The target was a LytTR family transcriptional regulator from Cytophagales, possibly a single domain of it: MSTASTASSARANAEELQNLRLYQREVGQQSFPVANLVFLQSETNYTWLYWQDGKRMLMPRTLKFYEPKLPKQHFFRLHRNCVVNARYIVAIEREQGGIFVVLTTGERLAISRRRWTAVKQFIHQYKLSMAN

The starting design was a 70-residue minibinder: QRLRFRSDDEASDEAADAAQEAFYRLARERGVSEDDDAAFNRLFVEFIDEGVRSGALADLAEYFGVPLEQ

The site lay mainly on the target's strands and loops. The binder's first helix faced target N45, Y46 and R56, and its second faced R25, P60 and R61. Its tail formed backbone hydrogen bonds with target R21, Y23 and L58. All structures and outcomes here came from computation, not from measured binding.

## Round 1

D13Y with Q70M gave a poorer predicted binder, with no reliable placement on the target. Binder D13 had formed a salt bridge with target R56, which neutral tyrosine cannot replace, while Q70 had no consistent partner. The missing charge was a plausible cause, though neither substitution was tested alone.

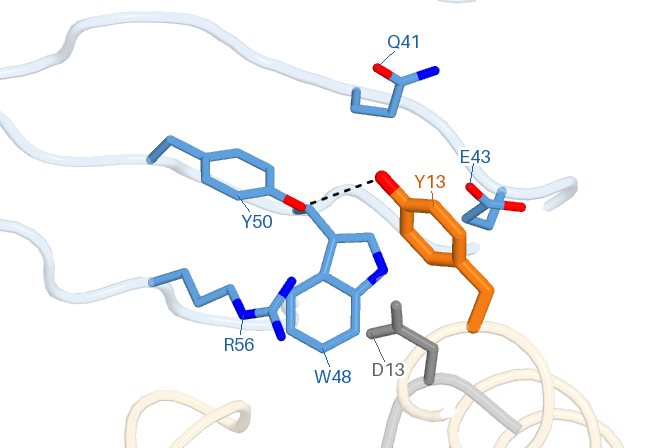
D13Y near target W48, Y50 and R56, with the old side chain gray, the new one orange and target residues blue. These views use one predicted model apiece and draw its polar contacts as dashes; only those that persist from model to model count as bonds in the text.

## Round 2

Y63W with F64H was predicted to be harmful, leaving the binding arrangement uncertain. Binder Y63 had rested against target W48 and R56, and F64 against L58. Either tryptophan's bulk or histidine's polarity might have disturbed this patch.

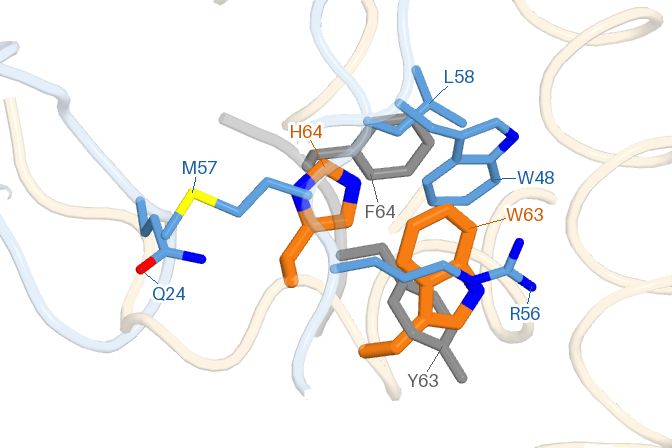
Y63W and F64H, overlaid on the earlier pose, near target W48, R56 and L58.

## Round 3

S12V brought a large predicted gain and became the running best. In the binder's first helix, serine had only grazed target R56, whereas valine packed against target W48. Covering that aromatic ring with a small hydrophobic side chain probably explained the improvement.

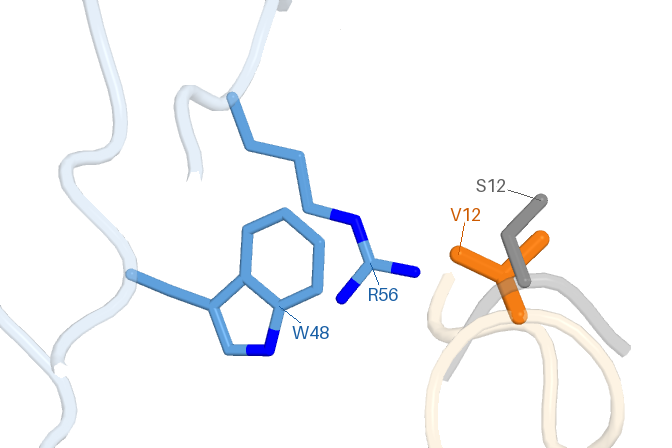
S12V beside target W48 and R56.

## Round 4

F64I was a predicted loss. Both side chains met target L58 from the binder's tail, but binder Q20 lost its contact with that leucine. Phenylalanine's flat ring may have fitted better than branched isoleucine.

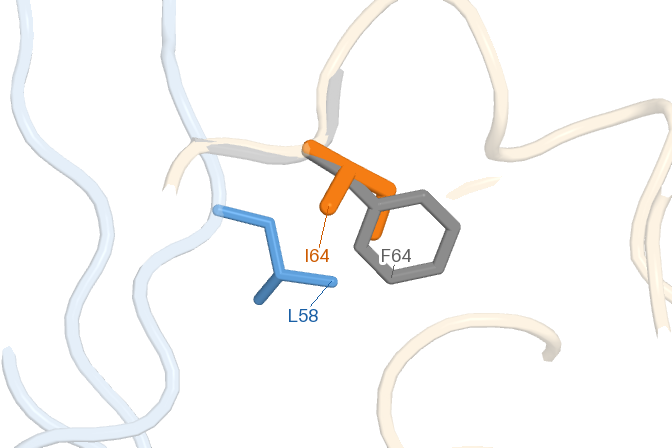
F64I beside target L58.

## Round 5

P67D produced a better predicted binder and was carried forward. The tail proline had touched target M59, P60, R61 and F65. Aspartate kept F65 and both packed against and hydrogen-bonded to target Y66. This polar link may have outweighed the lost packing.

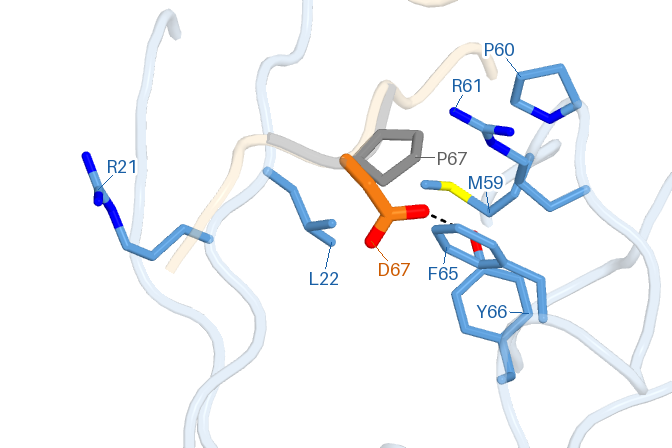
P67D among target M59, P60, R61, F65 and Y66.

## Round 6

E21Y caused a large predicted loss, and the complex could no longer be modelled with confidence. Binder E21, in the first helix, had only brushed target N45, so its contacts did not explain the result.

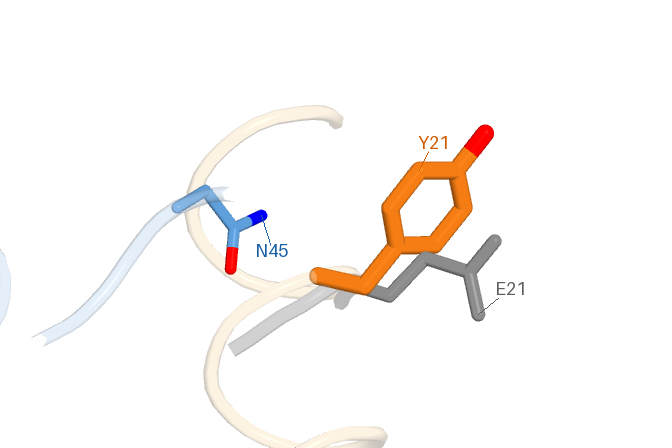
E21Y, overlaid on the earlier pose, near target N45.

## Round 7

Y63N with D67E was predicted to be harmful. Binder N63 retained target W48 and traded packing on R56 for a hydrogen bond to its backbone. Binder E67 kept the bond to target Y66 and also reached L22 and M59. However, binder F5 came away from target F39 and Y50, and binder A16 from target L58. Those nonpolar losses may have mattered, but neither substitution could be singled out.

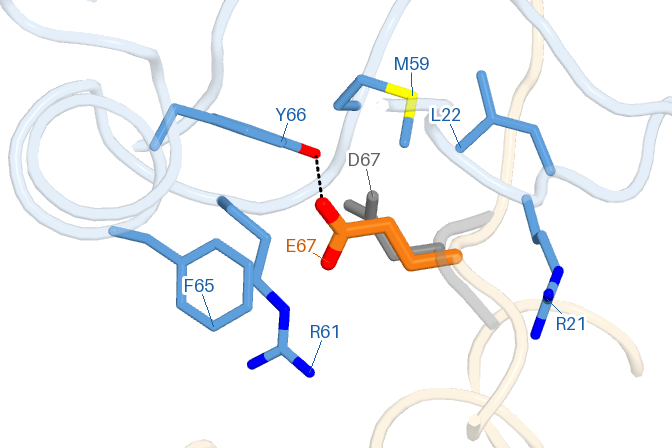
D67E among target L22, M59, F65 and Y66.

## Round 8

L3T made a far poorer predicted binder. Near the binder's N-terminus, leucine had nestled against target Q41, C82, L109 and A110. Threonine made only a backbone hydrogen bond with Q41, suggesting it was too short and polar for this largely hydrophobic patch.

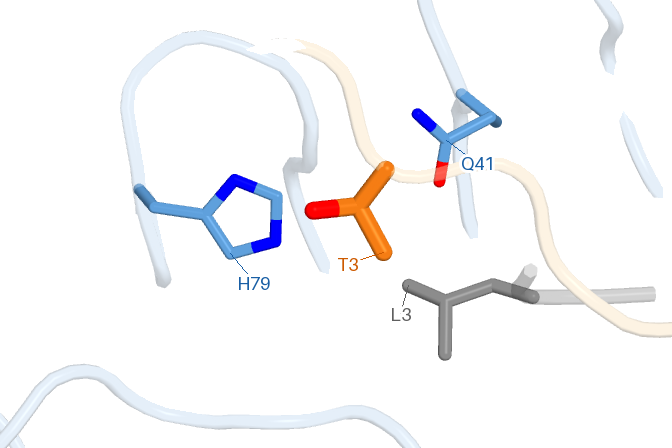
L3T near target Q41 and H79, with the old binder overlaid on the new pose.

## Round 9

L60I left predicted binding about the same, and the running best stood. Neither residue in the binder's third helix held a steady target contact, which may explain the tolerance, although binder A16 lost touch with target L58.

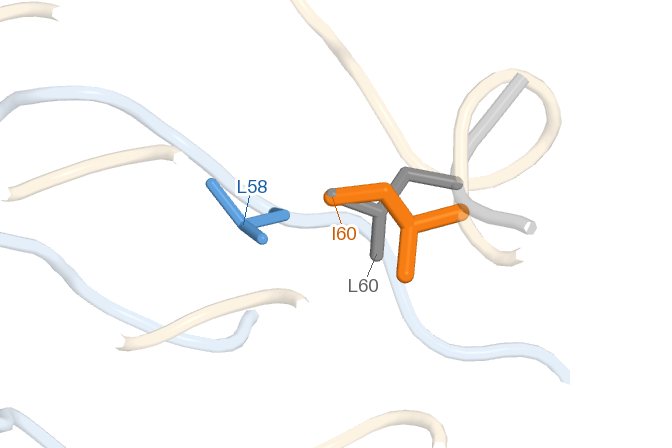
L60I near target L58.

## Round 10

Y24W with F40I led to a predicted loss. In the binder's first helix, tryptophan still lay against target N45, but hydrogen-bonded to that residue's backbone instead of target P60's. In the second helix, isoleucine scarcely reached target P60 and R61, which phenylalanine had covered. Reduced coverage could have been costly, though the substitutions' effects were not separable.

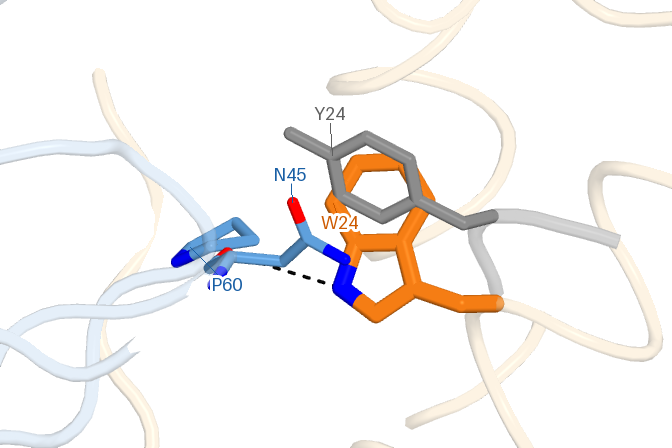
Y24W beside target N45 and P60.

## Round 11

L3Y with F44M was predicted to be very harmful, and no dependable pose emerged. Binder L3 had occupied the patch around target L109 and A110, while F44 had rested on target P60. Together with L3T, this hinted that position 3 needed leucine's size and shape, but F44M might have contributed.

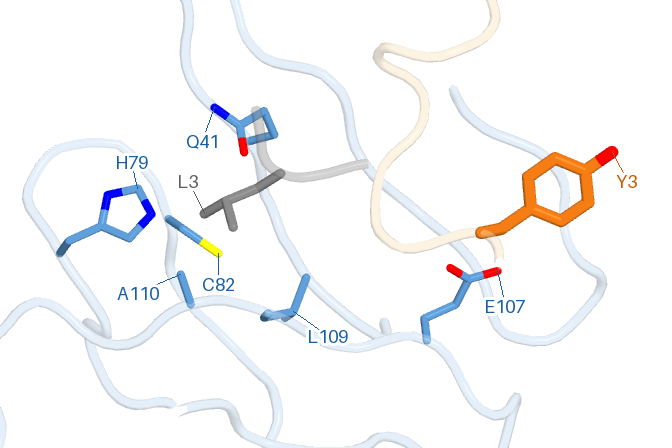
L3Y, overlaid on the earlier pose, near target Q41, C82, L109 and A110.

## Round 12

R6H was predicted to be harmless but was not kept. In the binder's N-terminal loop, arginine's backbone hydrogen bond with target E107 gave way to histidine packing on target Y50 and R56, apparently an even exchange.

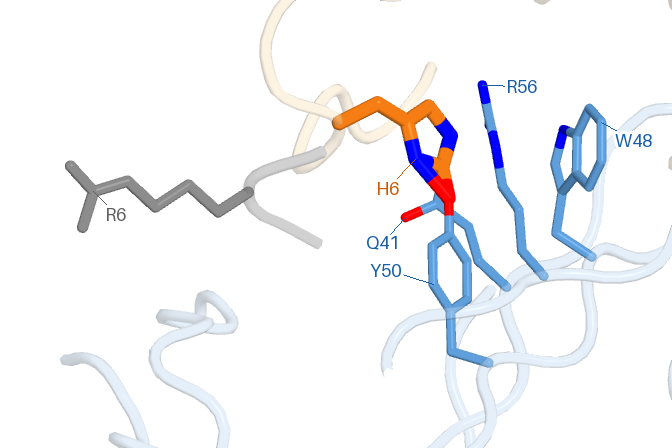
R6H near target Y50 and R56, with the old binder overlaid on the new pose.

## Round 13

A16I resulted in a large predicted loss. Isoleucine touched the same target residues as alanine, Y46, W48 and L58, but binder V12 lost its contact with W48. The larger side chain probably pushed the first helix away from a surface that alanine already fitted.

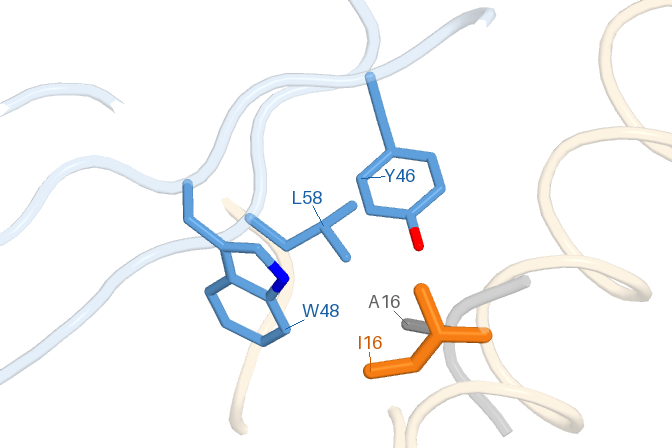
A16I against target Y46, W48 and L58.

## Round 14

Q20M with V52I was predicted to be helpful, and the pair entered the running best. Binder position 20 still met target Y46, L58 and P60, and position 52 still met target R25. Methionine may have suited its nonpolar surroundings better than glutamine, or isoleucine may have covered more of the arginine. Binder R4 also gained a salt bridge with target E43. Neither substitution could take sole credit.

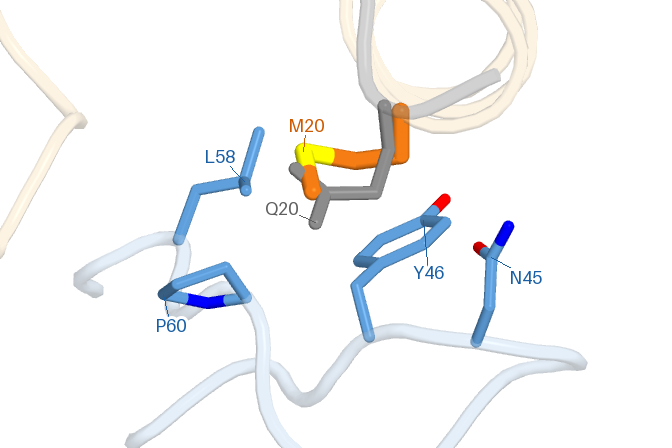
Q20M against target Y46, L58 and P60.

## Round 15

L68F made little predicted difference and was set aside. Phenylalanine in the binder's tail gave up packing on target R21 and L22 but kept Y23, Q29 and the backbone hydrogen bond with R21, which was perhaps enough.

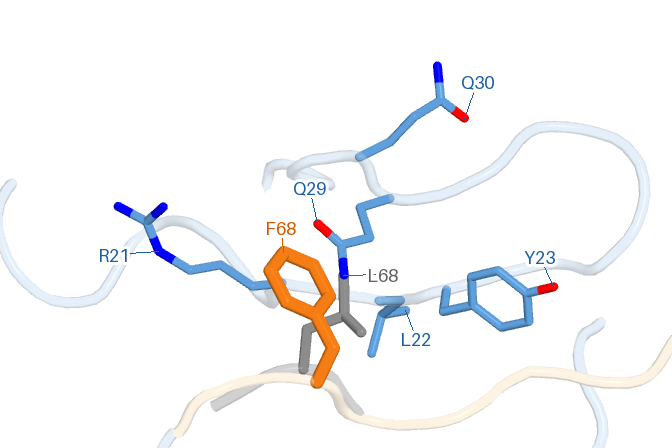
L68F among target R21, L22, Y23 and Q29.

## Round 16

E62Q was predicted to be neutral, so the running best stayed. Glutamate in the binder's third helix had barely reached target Q24, and glutamine formed a backbone hydrogen bond with it. The charge seemed dispensable.

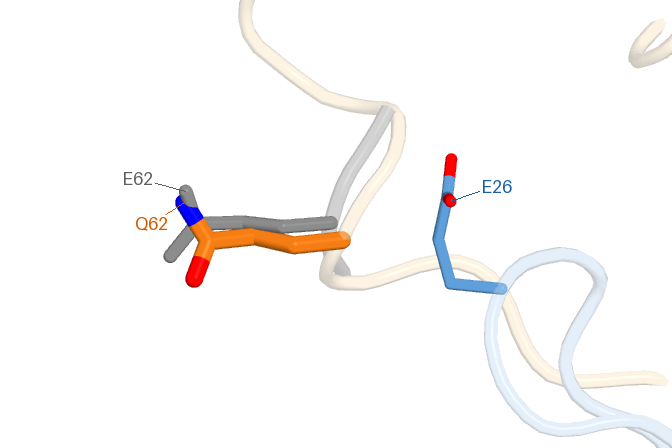
E62Q near target E26.

## Round 17

Y63L gave neither a predicted gain nor a loss, and was not adopted. Binder L63 lost target R56 but preserved packing on W48 and the backbone bond with L58. An aromatic ring therefore appeared unnecessary here.

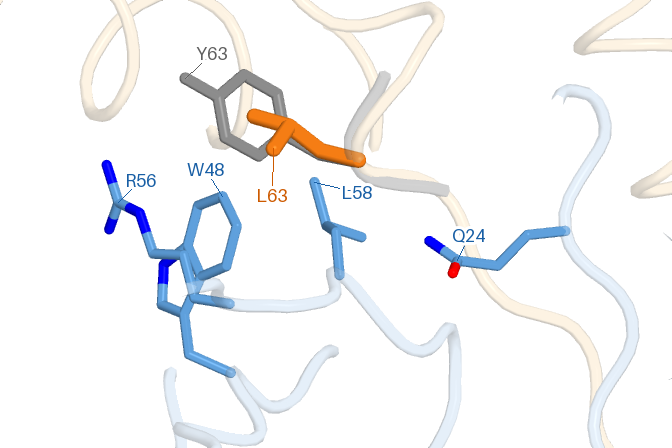
Y63L near target W48, R56 and L58.

## Round 18

R4G left predicted binding essentially unchanged and was not retained. Binder R4 had packed on target Q41 and formed the salt bridge with E43. Glycine instead made a backbone-to-backbone hydrogen bond with target A110, which may have compensated.

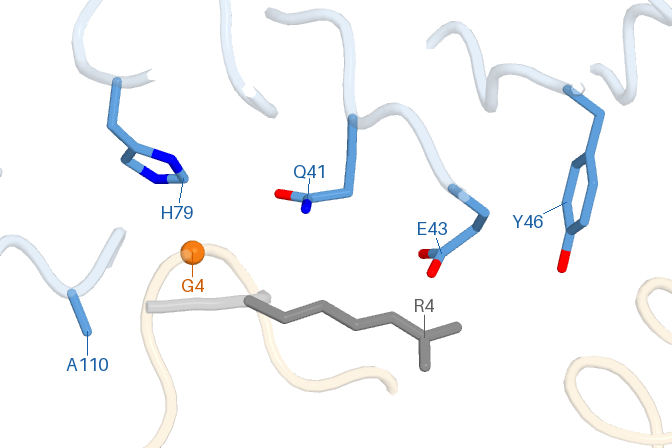
R4G near target Q41, E43 and A110.

## Round 19

R2D was predicted to be harmless, and the running best remained. Neither residue at this N-terminal binder position engaged the target consistently, probably explaining why reversing the charge mattered little.

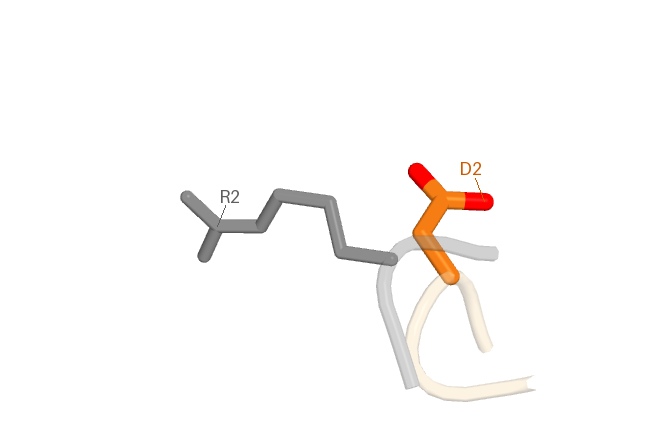
R2D, with no target residue close enough to be drawn.

## The overall best

The design from round 14, carrying S12V, P67D, Q20M and V52I, was a far better predicted binder than the start: QRLRFRSDDEAVDEAADAAMEAFYRLARERGVSEDDDAAFNRLFVEFIDEGIRSGALADLAEYFGVDLEQ

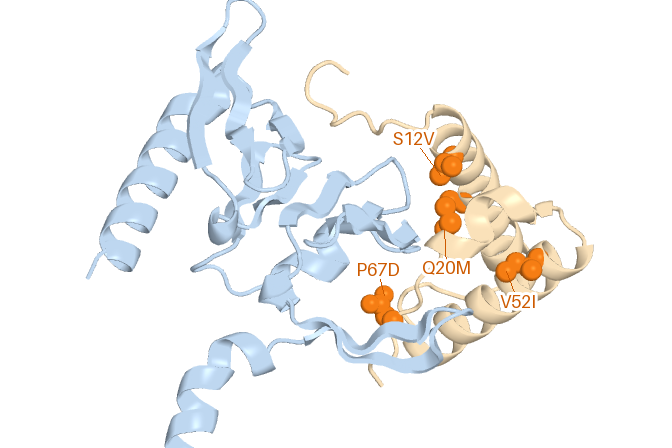
The final complex, with the target pale blue, the binder pale orange and the substituted side chains as orange spheres.

## What the target wants

The predictions favored closely fitted hydrophobic side chains on target Y46, W48, L58 and P60: valine at binder position 12, small alanine at 16 and phenylalanine at 64. Methionine at 20 was favored as a pair with isoleucine at 52. Position 63 accepted tyrosine or leucine. At the binder's ends, the predictions favored leucine at 3, near target A110, and aspartate at 67, hydrogen-bonded to target Y66.

The modelled interface also retained binder F5 against target F39 and Y50, binder Y24, F40 and F44 around target P60, and the tail's backbone bonds. Salt bridges joined binder D13, D37 and D49 to target R56, R61 and R25, respectively. None of these features was tested alone.

The predictions argued most strongly against added bulk at binder position 16, threonine at 3 and tyrosine at 21, and also disfavored isoleucine at 64. Binder positions 2, 4, 6, 60, 62 and 68 tolerated the substitutions tried, without predicted benefit.